Scientist: What stands out on this target is a phenylalanine at the end of a helix, a greasy ring with charged residues close by. The target is a Transposase IS200 like protein from Salinivirgaceae, and the binder is a nanobody. Here are the two starting chains.

Target: MNIQTQSIYHIIFSTLNDENTLVKNGQRVLFKYIWEHLKNKNCELLRINGTANHLHLAVNISPIIPLDALIKDIKQSSTDFIGESHLFPTFAGWQDGYTAFTHSFKEKKELIDYIKKQEEYHQKSTFEEEISQLIKMHGLA
Starting nanobody: EVQLVESGGGVVQPGGSLRLSCVASRIDDDMLAVAWYRQTPGNQRDWLATIFLIDFAIYADSVKGRFTVSRDNAKNTVYLQMNSLRPEDTALYYCRDPFGKYWGQGTLVTVSS

Structure prediction before any mutation:
Amino acid sequence: MNIQTQSIYHIIFSTLNDENTLVKNGQRVLFKYIWEHLKNKNCELLRINGTANHLHLAVNISPIIPLDALIKDIKQSSTDFIGESHLFPTFAGWQDGYTAFTHSFKEKKELIDYIKKQEEYHQKSTFEEEISQLIKMHGLA
Amino acid sequence: EVQLVESGGGVVQPGGSLRLSCVASRIDDDMLAVAWYRQTPGNQRDWLATIFLIDFAIYADSVKGRFTVSRDNAKNTVYLQMNSLRPEDTALYYCRDPFGKYWGQGTLVTVSS
Repeated sequence: MNIQTQSIYHIIFSTLNDENTLVKNGQRVLFKYIWEHLKNKNCELLRINGTANHLHLAVNISPIIPLDALIKDIKQSSTDFIGESHLFPTFAGWQDGYTAFTHSFKEKKELIDYIKKQEEYHQKSTFEEEISQLIKMHGLA
Repeated sequence: EVQLVESGGGVVQPGGSLRLSCVASRIDDDMLAVAWYRQTPGNQRDWLATIFLIDFAIYADSVKGRFTVSRDNAKNTVYLQMNSLRPEDTALYYCRDPFGKYWGQGTLVTVSS
């Protein structure tokens, strides 16, 4: 029997100093790049969305890639892509660190729906409030 | 992968204008963004401008106010309108999809009196 895994992570990270550098018109180009990059790493990007200062990814990761290594690789490769394409002229890199939580298959649809609605969510809540709520929900605070 | 072909280069006098074209070779590609670059001998390619699908463009400081990018999605074509040309604008000009693997032949612009 081949290896069968379902390792769904909700991954969140922000721009350096949470600065609003990811202008809306360039976001879809960045999302396409990250999707292709993860596919080449045998990881399945279930959903990506974000705002001008942070990204949310739902990823079914490959069992042979450590989570920390994958996130560092996404950050490095996307930084290089942004610079080479001049996608975001004021982008200065990603903030160190990230937030990540596991999800069961049964939670997949709710996670994807949450990620789709980032613009709507942030009409009422800041990024800091969102992170605080997620940390509490997942038992870290 | 989109193949892009540059055209419209030529010789113009300082202060003149020229419009370059960037045409996609395959109709069914989704050009989310197209960027213009230029290169002088012995130097790296310099980024000039990028236009996004919704007709939004960003420019390098060196060409802001003189160059304008536009697109005609029905023709799969992006244009670079160059005004107030200077001798230092002499270069080989390229367009590229950010996901493109290869550079085209480019189109030569010469600005001389």

That phenylalanine is the target's F81. What surrounds it?

Colleague: On the target, one helix offers N25, G26, R28, V29, K32, Y33 and E36. Beside it sit F81, E84 and S85, then H86 and L87 in a loop. In the starting nanobody, CDR1 uses L32, CDR2 uses F52, I54, F56 and I58, and CDR3 uses P98 and F99. Numbers simply count along each chain, not by an antibody scheme. The structures and binding outcomes here are all computed, not measured. The reference is the best design so far, and only a design that ranks better replaces it.

Scientist: Start in CDR1 of the binder, with L32→A. What happens?

Colleague: This design ranks worse than the starting reference, which stays. L32 lies against the target's R28, V29 and K32, whereas the model finds no placement it trusts for A32. Alanine is much smaller, so lost greasy surface is a reasonable inference.

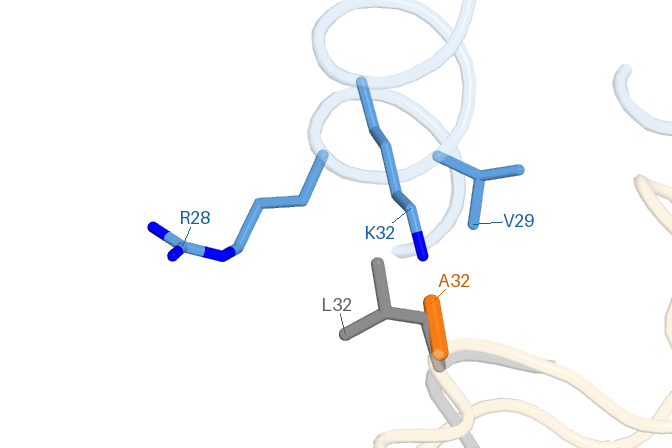
Close-up of L32→A, with the old side chain in gray, the new one in orange and the target's R28, V29 and K32 in blue. Each close-up shows one of several predicted models, with close polar atoms joined by dashes; a bond that most other predictions lack is treated as absent in the text.

Scientist: Now two changes together in CDR3: P98→V and F99→D. How does the pair do?

Colleague: It is less likely to bind, by the model, so the reference is unchanged. P98 touches V29, F81 and S85 of the target, and F99 reaches V29, K32, Y33 and F81. With both replaced, the predicted pose is not reliable. Putting an acid where an aromatic ring sat may be the problem, but the two changes are not separated here.

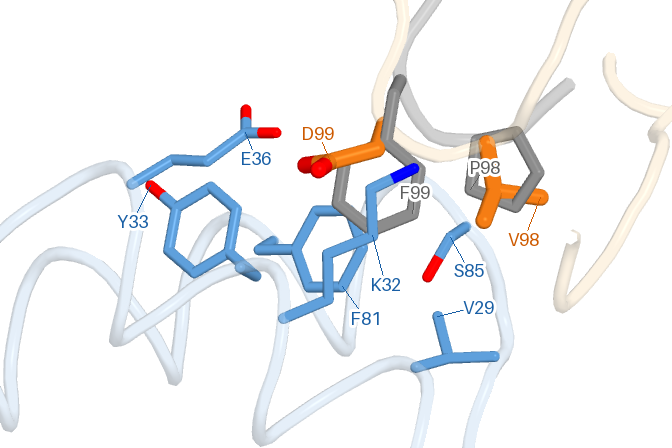
Close-up of P98→V and F99→D, with the target's V29, K32, Y33, E36, F81 and S85.

Scientist: What about I58→V in CDR2 together with P98→Y in CDR3?

Colleague: This design ranks better and becomes the reference. The binder shifts on the target. Position 58 moves from P89 to H86, while Y98 lies against F81, E84 and S85, and its side chain hydrogen-bonds to the backbone of E84. The framework residue Y37 gives up its own bond to that backbone, and F99 leaves V29. Tyrosine brings a larger, aromatic surface than proline, which may help, though neither change can take the credit alone.

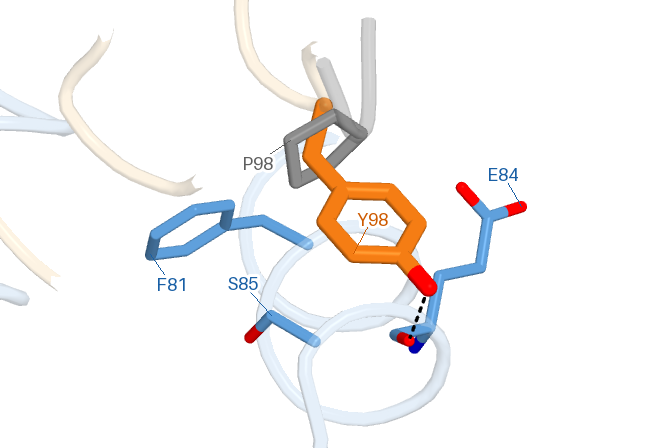
Close-up of P98→Y, with the target's F81, E84 and S85.

Scientist: From that reference, take F52→M in CDR2. Does methionine serve as well?

Colleague: No, it ranks far worse, and the reference holds. F52 sits against the target's V29, S85 and L87, and with M52 the model no longer commits to a pose. Methionine is greasy but has no ring, so greasiness alone is probably not enough here.

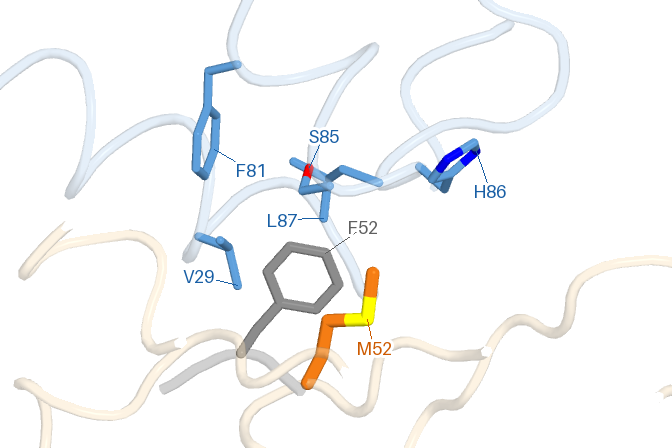
Close-up of F52→M, with the target's V29, F81, S85, H86 and L87.

Scientist: Back to CDR3, with F99→H. What does the prediction say?

Colleague: It is predicted to bind better, so H99 is carried forward. The contacts don't explain why. F99 touches Y33 and E36, while H99 keeps no lasting contact with the target. Nearby, F56 gains G26 and Y98 gains Y33, but Y98 loses E84 and S85, along with its hydrogen bond.

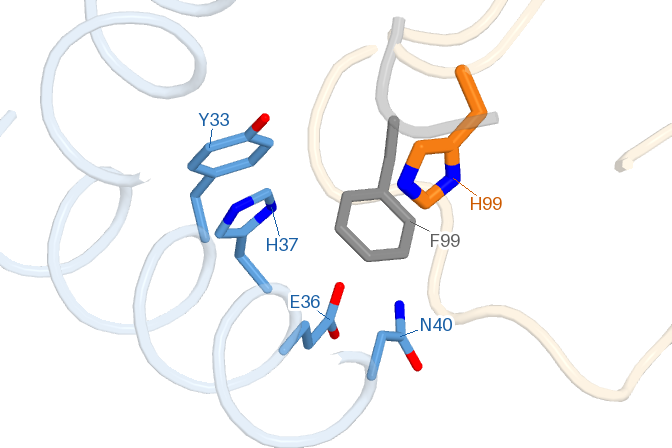
Close-up of F99→H, with the target's Y33, E36, H37 and N40.

Scientist: Next, F52→E in CDR2 with Y98→F in CDR3. Where does that land?

Colleague: Far below the reference: it ranks much worse and is dropped. F52 still covers V29, S85 and L87, while Y98 touches Y33 and F81 and hydrogen-bonds to E36 of the target. Neither new side chain has a dependable predicted position. A charged glutamate is a poor match for F52's greasy neighbors, by inference, but the share owed to Y98→F is unknown.

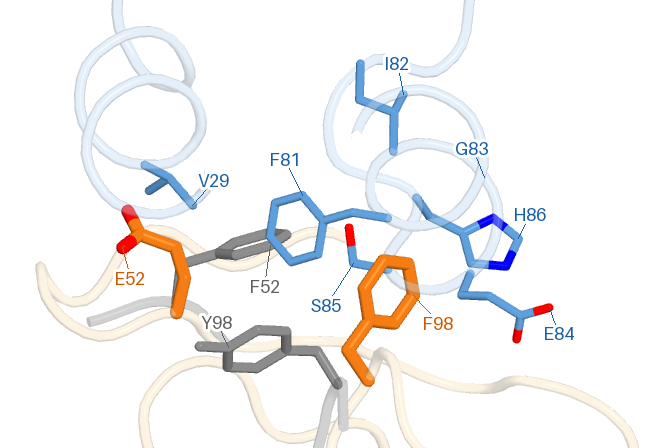
Close-up of F52→E and Y98→F, with the target's V29, F81, I82, G83, E84, S85 and H86.

Scientist: F52→Y keeps the ring and adds only a hydroxyl. Is that tolerated?

Colleague: It is not; the design is far less likely to bind, by the model. The reference keeps F52 on V29, S85 and L87, and Y52 leaves the model without a convincing pose. The ring is still there, so the extra polar group, or the room it takes, is the likely trouble.

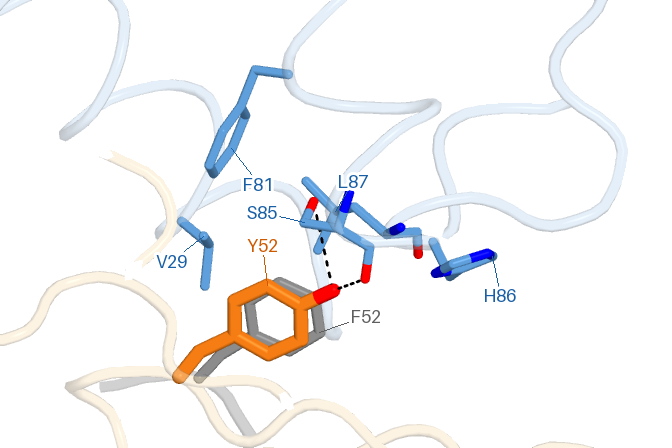
Close-up of F52→Y, with the target's V29, F81, S85, H86 and L87.

Scientist: In CDR1, M31→G removes a whole side chain. Does the ranking move?

Colleague: It stays about level, so the reference is kept. Neither M31 nor G31 has a lasting contact with the target, which fits the flat result.

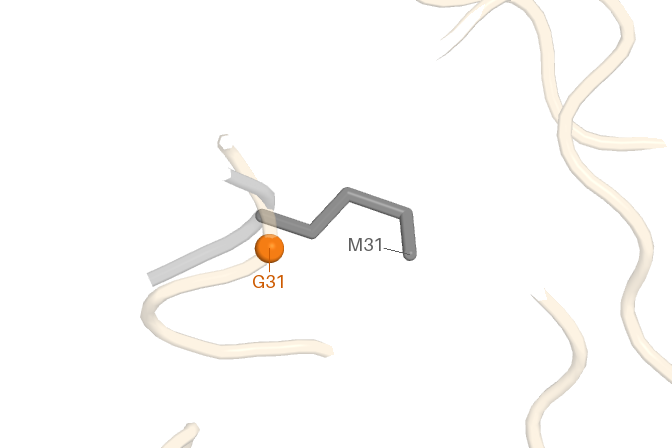
Close-up of M31→G, with no target residue close enough to be drawn.

Scientist: Two changes in CDR2 now, L53→Y and F56→Y. What do they do together?

Colleague: Together they rank better, and both enter the reference. L53 touches only K32 of the target, while Y53 reaches V29 as well. Y56 keeps the neighbors F56 had: N25, G26 and L87. The broader aromatic side chain at 53 may contribute, but the pair was not split.

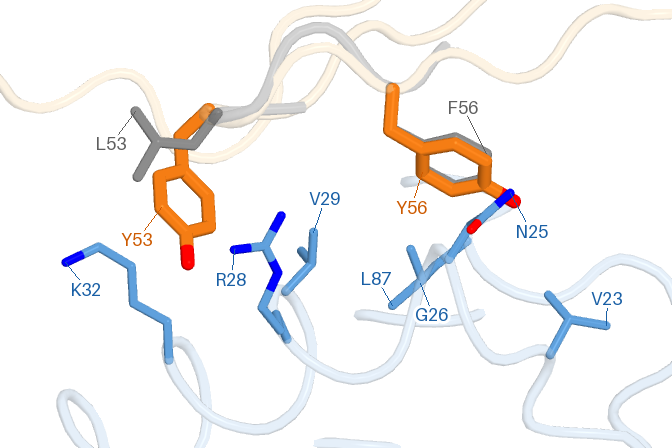
Close-up of L53→Y and F56→Y, with the target's V23, N25, G26, R28, V29, K32 and L87.

Scientist: Then does Y53 need its hydroxyl? Try Y53→F.

Colleague: This design ranks level with the reference, which stays. F53 touches V29 and K32 just as Y53 does. The ring seems to do the work, with the hydroxyl adding little.

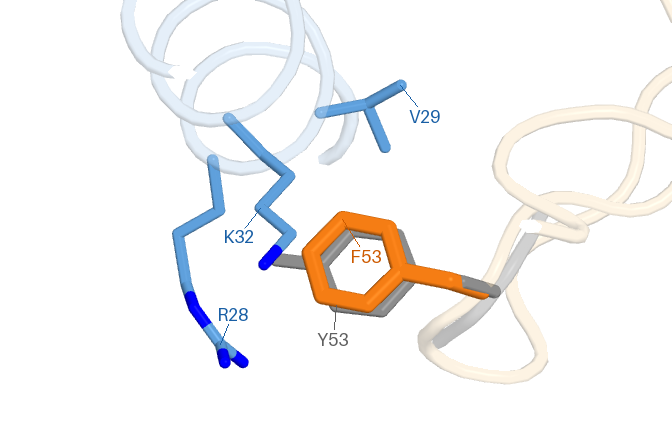
Close-up of Y53→F, with the target's R28, V29 and K32.

Scientist: Return to the middle of CDR2 with F52→L. How does leucine compare?

Colleague: It is predicted to bind far worse, and F52 remains. The phenylalanine lies on V29, S85 and L87; with L52 the pose cannot be trusted. Leucine is greasy but smaller and not aromatic, so it probably fills this spot poorly.

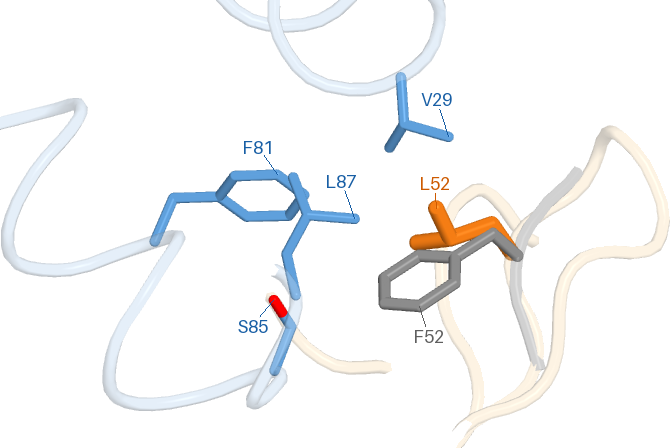
Close-up of F52→L, with the target's V29, F81, S85 and L87.

Scientist: In CDR3, what about Y98→V?

Colleague: It ranks better, and V98 joins the reference. Y98 sits on Y33 and F81 of the target, while V98 meets F81, E84 and S85. Around it, the binder's R96 forms a salt bridge with E84, and H99 now touches Y33 and hydrogen-bonds to E36. The smaller valine may leave room for these neighbors, though that is an inference.

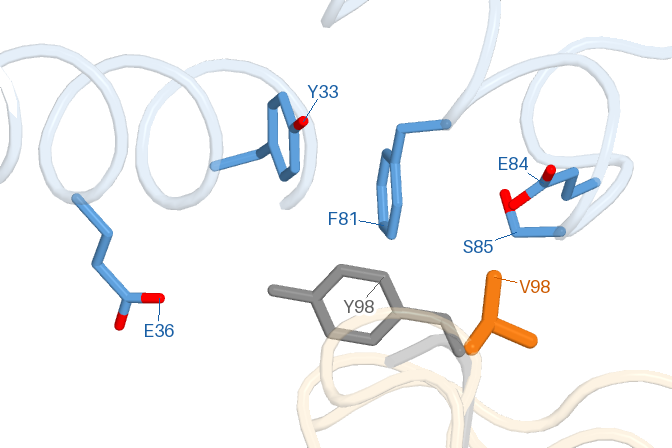
Close-up of Y98→V, with the target's Y33, E36, F81, E84 and S85.

Scientist: Now M31→G and L32→A side by side in CDR1. What follows?

Colleague: The pair ranks far worse, so the reference stands. L32 covers V29, K32, Y33 and F81, and A32 holds none of them steadily. G31 only grazes K32 and F81, and H99 loses its hydrogen bond to E36. Losing the leucine's bulk is the likelier cause, since L32→A alone also ranks worse in the starting design, but the pair itself doesn't prove it.

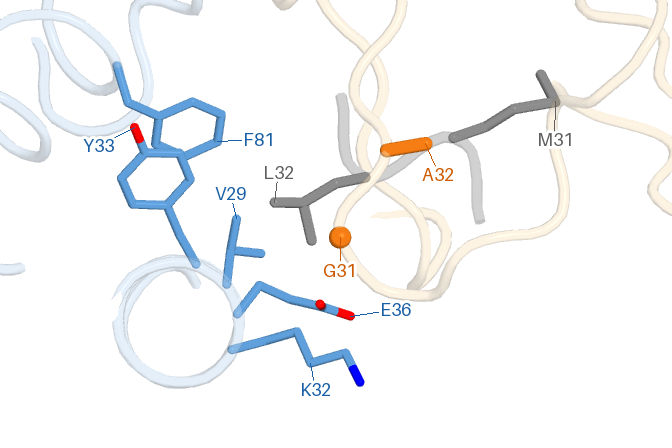
Close-up of M31→G and L32→A, with the target's V29, K32, Y33, E36 and F81.

Scientist: With V98 in place, does Y53→F behave differently?

Colleague: The ranking barely moves, and the reference keeps Y53. F53 again meets V29 and K32. L32 drops its contacts with V29 and F81, yet the model sees no net cost. As before, the hydroxyl looks dispensable.

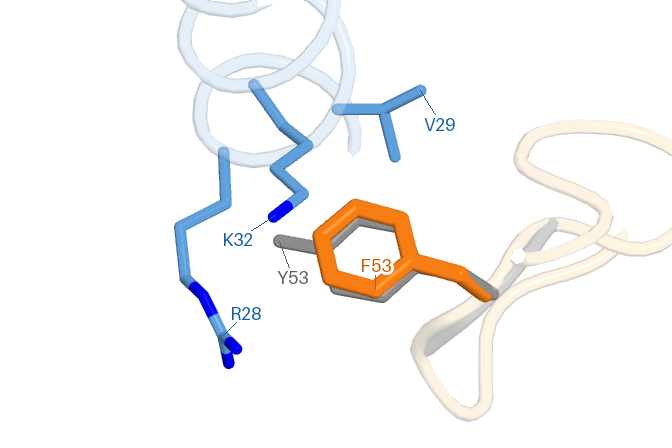
Close-up of Y53→F in the newer reference, with the target's R28, V29 and K32.

Scientist: At the edge of CDR2, V58→Q offers a polar side chain. Does that pay?

Colleague: It makes the design far less likely to bind, by the model, so V58 stays. Q58 trades H86 for P89 and hydrogen-bonds to the backbone of L87. But the pose shifts, and L32 slides off Y33 and F81 onto R28. D30 pairs with R28 and, through its own backbone, bonds to K32. One reading is that the longer, polar glutamine suits this spot less than compact valine, and its new bond does not make up for that.

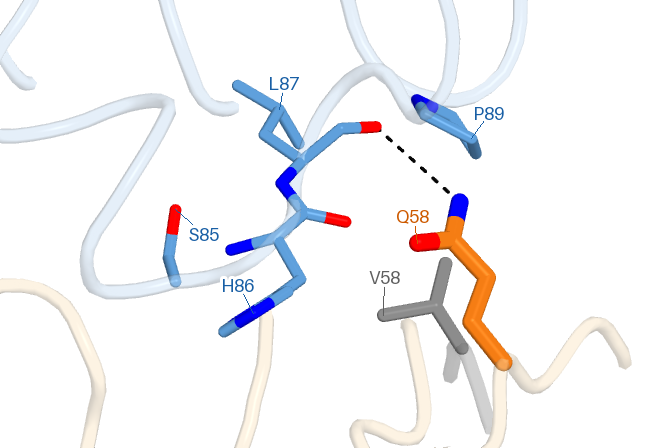
Close-up of V58→Q, with the target's S85, H86, L87 and P89.

Scientist: Combine M31→G in CDR1 with Y53→F in CDR2. What is the result?

Colleague: The combination ranks worse, and the reference is retained. That is surprising, because each change alone ranks level, though M31→G was tested alone only in an earlier reference. G31 has no lasting contact and F53 keeps V29 and K32. L32, however, loses V29, K32 and Y33, while H99 gains F81. The loosened L32 may matter, but neither change can be singled out.

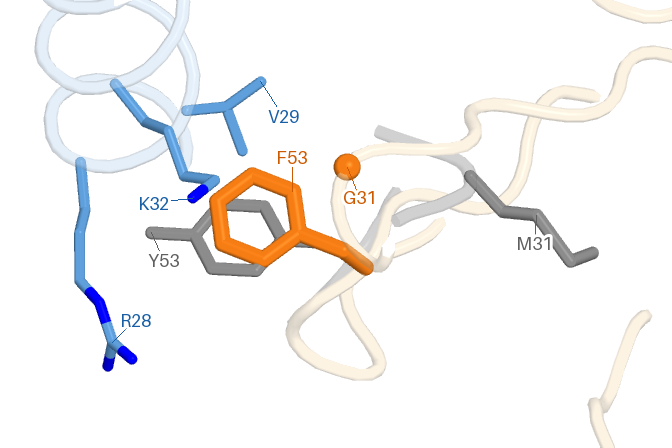
Close-up of M31→G and Y53→F, with the target's R28, V29 and K32.

Scientist: Two more in CDR2: T50→N and F52→R. How do they fare?

Colleague: They are predicted to bind far worse, and neither is kept. T50 rests on S85 and its side chain hydrogen-bonds to that residue's backbone, while F52 covers V29, S85 and L87. With N50 and R52 the model has no pose to rely on. A charged arginine among greasy contacts is a likely problem, but T50→N may add to it.

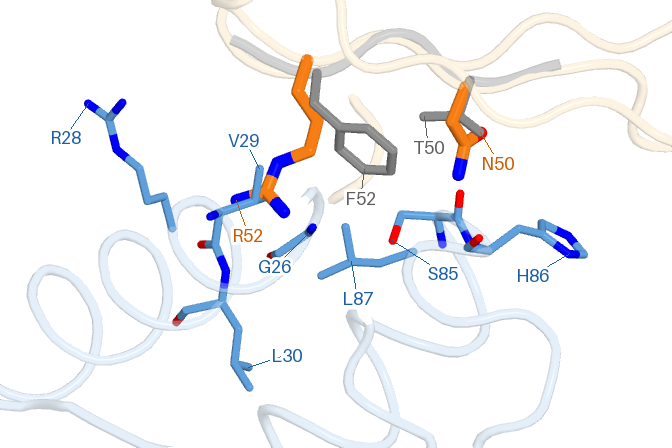
Close-up of T50→N and F52→R, with the target's G26, R28, V29, L30, S85, H86 and L87.

Scientist: And Y53→F together with V58→Q?

Colleague: This design ranks worse, leaving the reference as it was. F53 holds V29 and K32, and Q58 again swaps H86 for P89 and the backbone of L87. The salt bridge from R96 to E84 disappears, as does the hydrogen bond from H99 to E36. Since Y53→F alone ranks level, Q58 is the likelier burden.

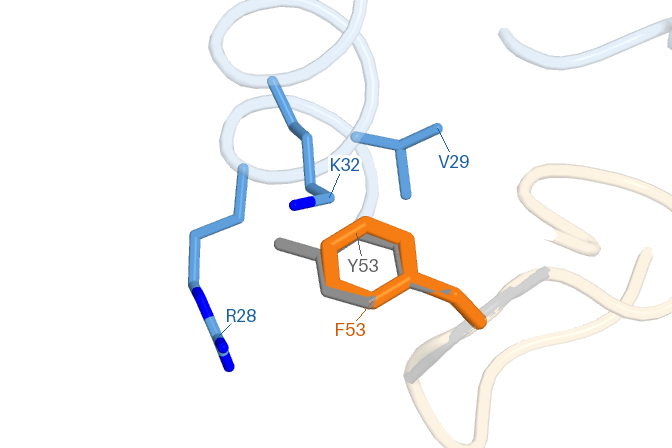
Close-up of Y53→F, with the target's R28, V29 and K32.

Scientist: So which design comes out on top?

Colleague: The reference with V58, H99, Y53, Y56 and V98. It ranks far better than the starting design, and its predicted interface is confident.

Best nanobody: EVQLVESGGGVVQPGGSLRLSCVASRIDDDMLAVAWYRQTPGNQRDWLATIFYIDYAVYADSVKGRFTVSRDNAKNTVYLQMNSLRPEDTALYYCRDVHGKYWGQGTLVTVSS

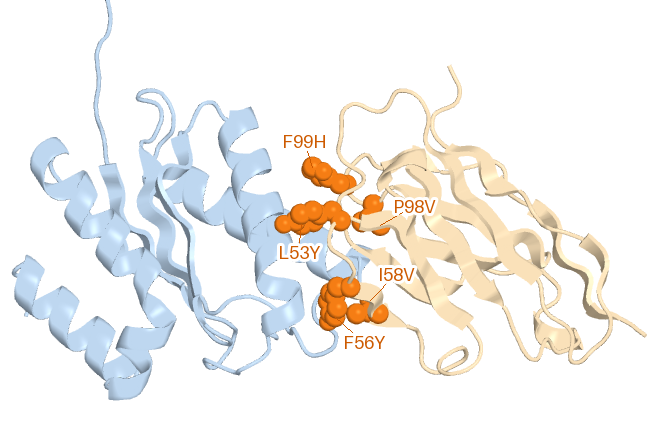
The whole final complex, with the target in pale blue, the binder in pale orange and the side chains that differ from the start as orange spheres.

Scientist: What does this target want from a binder, then?

Colleague: The predictions favor a greasy center with polar contacts around it. Position 52 is the strictest: keep phenylalanine against V29, S85 and L87. Methionine, leucine and tyrosine each rank far worse there, as do glutamate and arginine, though those two came with other changes. Position 32 wants leucine's bulk over V29, K32, Y33 and F81, so avoid alanine.

At 53, an aromatic ring beside V29 and K32 works with or without the hydroxyl. Tyrosine at 56 sits well by N25 and G26, but its own effect is untested. At 58, favor small, greasy valine near H86 over glutamine.

In CDR3, valine at 98 suits F81, E84 and S85 once histidine is at 99; valine beside aspartate did not help. H99 can bond to E36, though it first ranked better without that contact. Aspartate there looks risky, but it was never tried alone. R96 pairing with E84 and T50 bonding to the backbone of S85 are worth keeping, with less certainty, as neither was isolated. M31 seems free to change by itself, but not safely alongside other changes.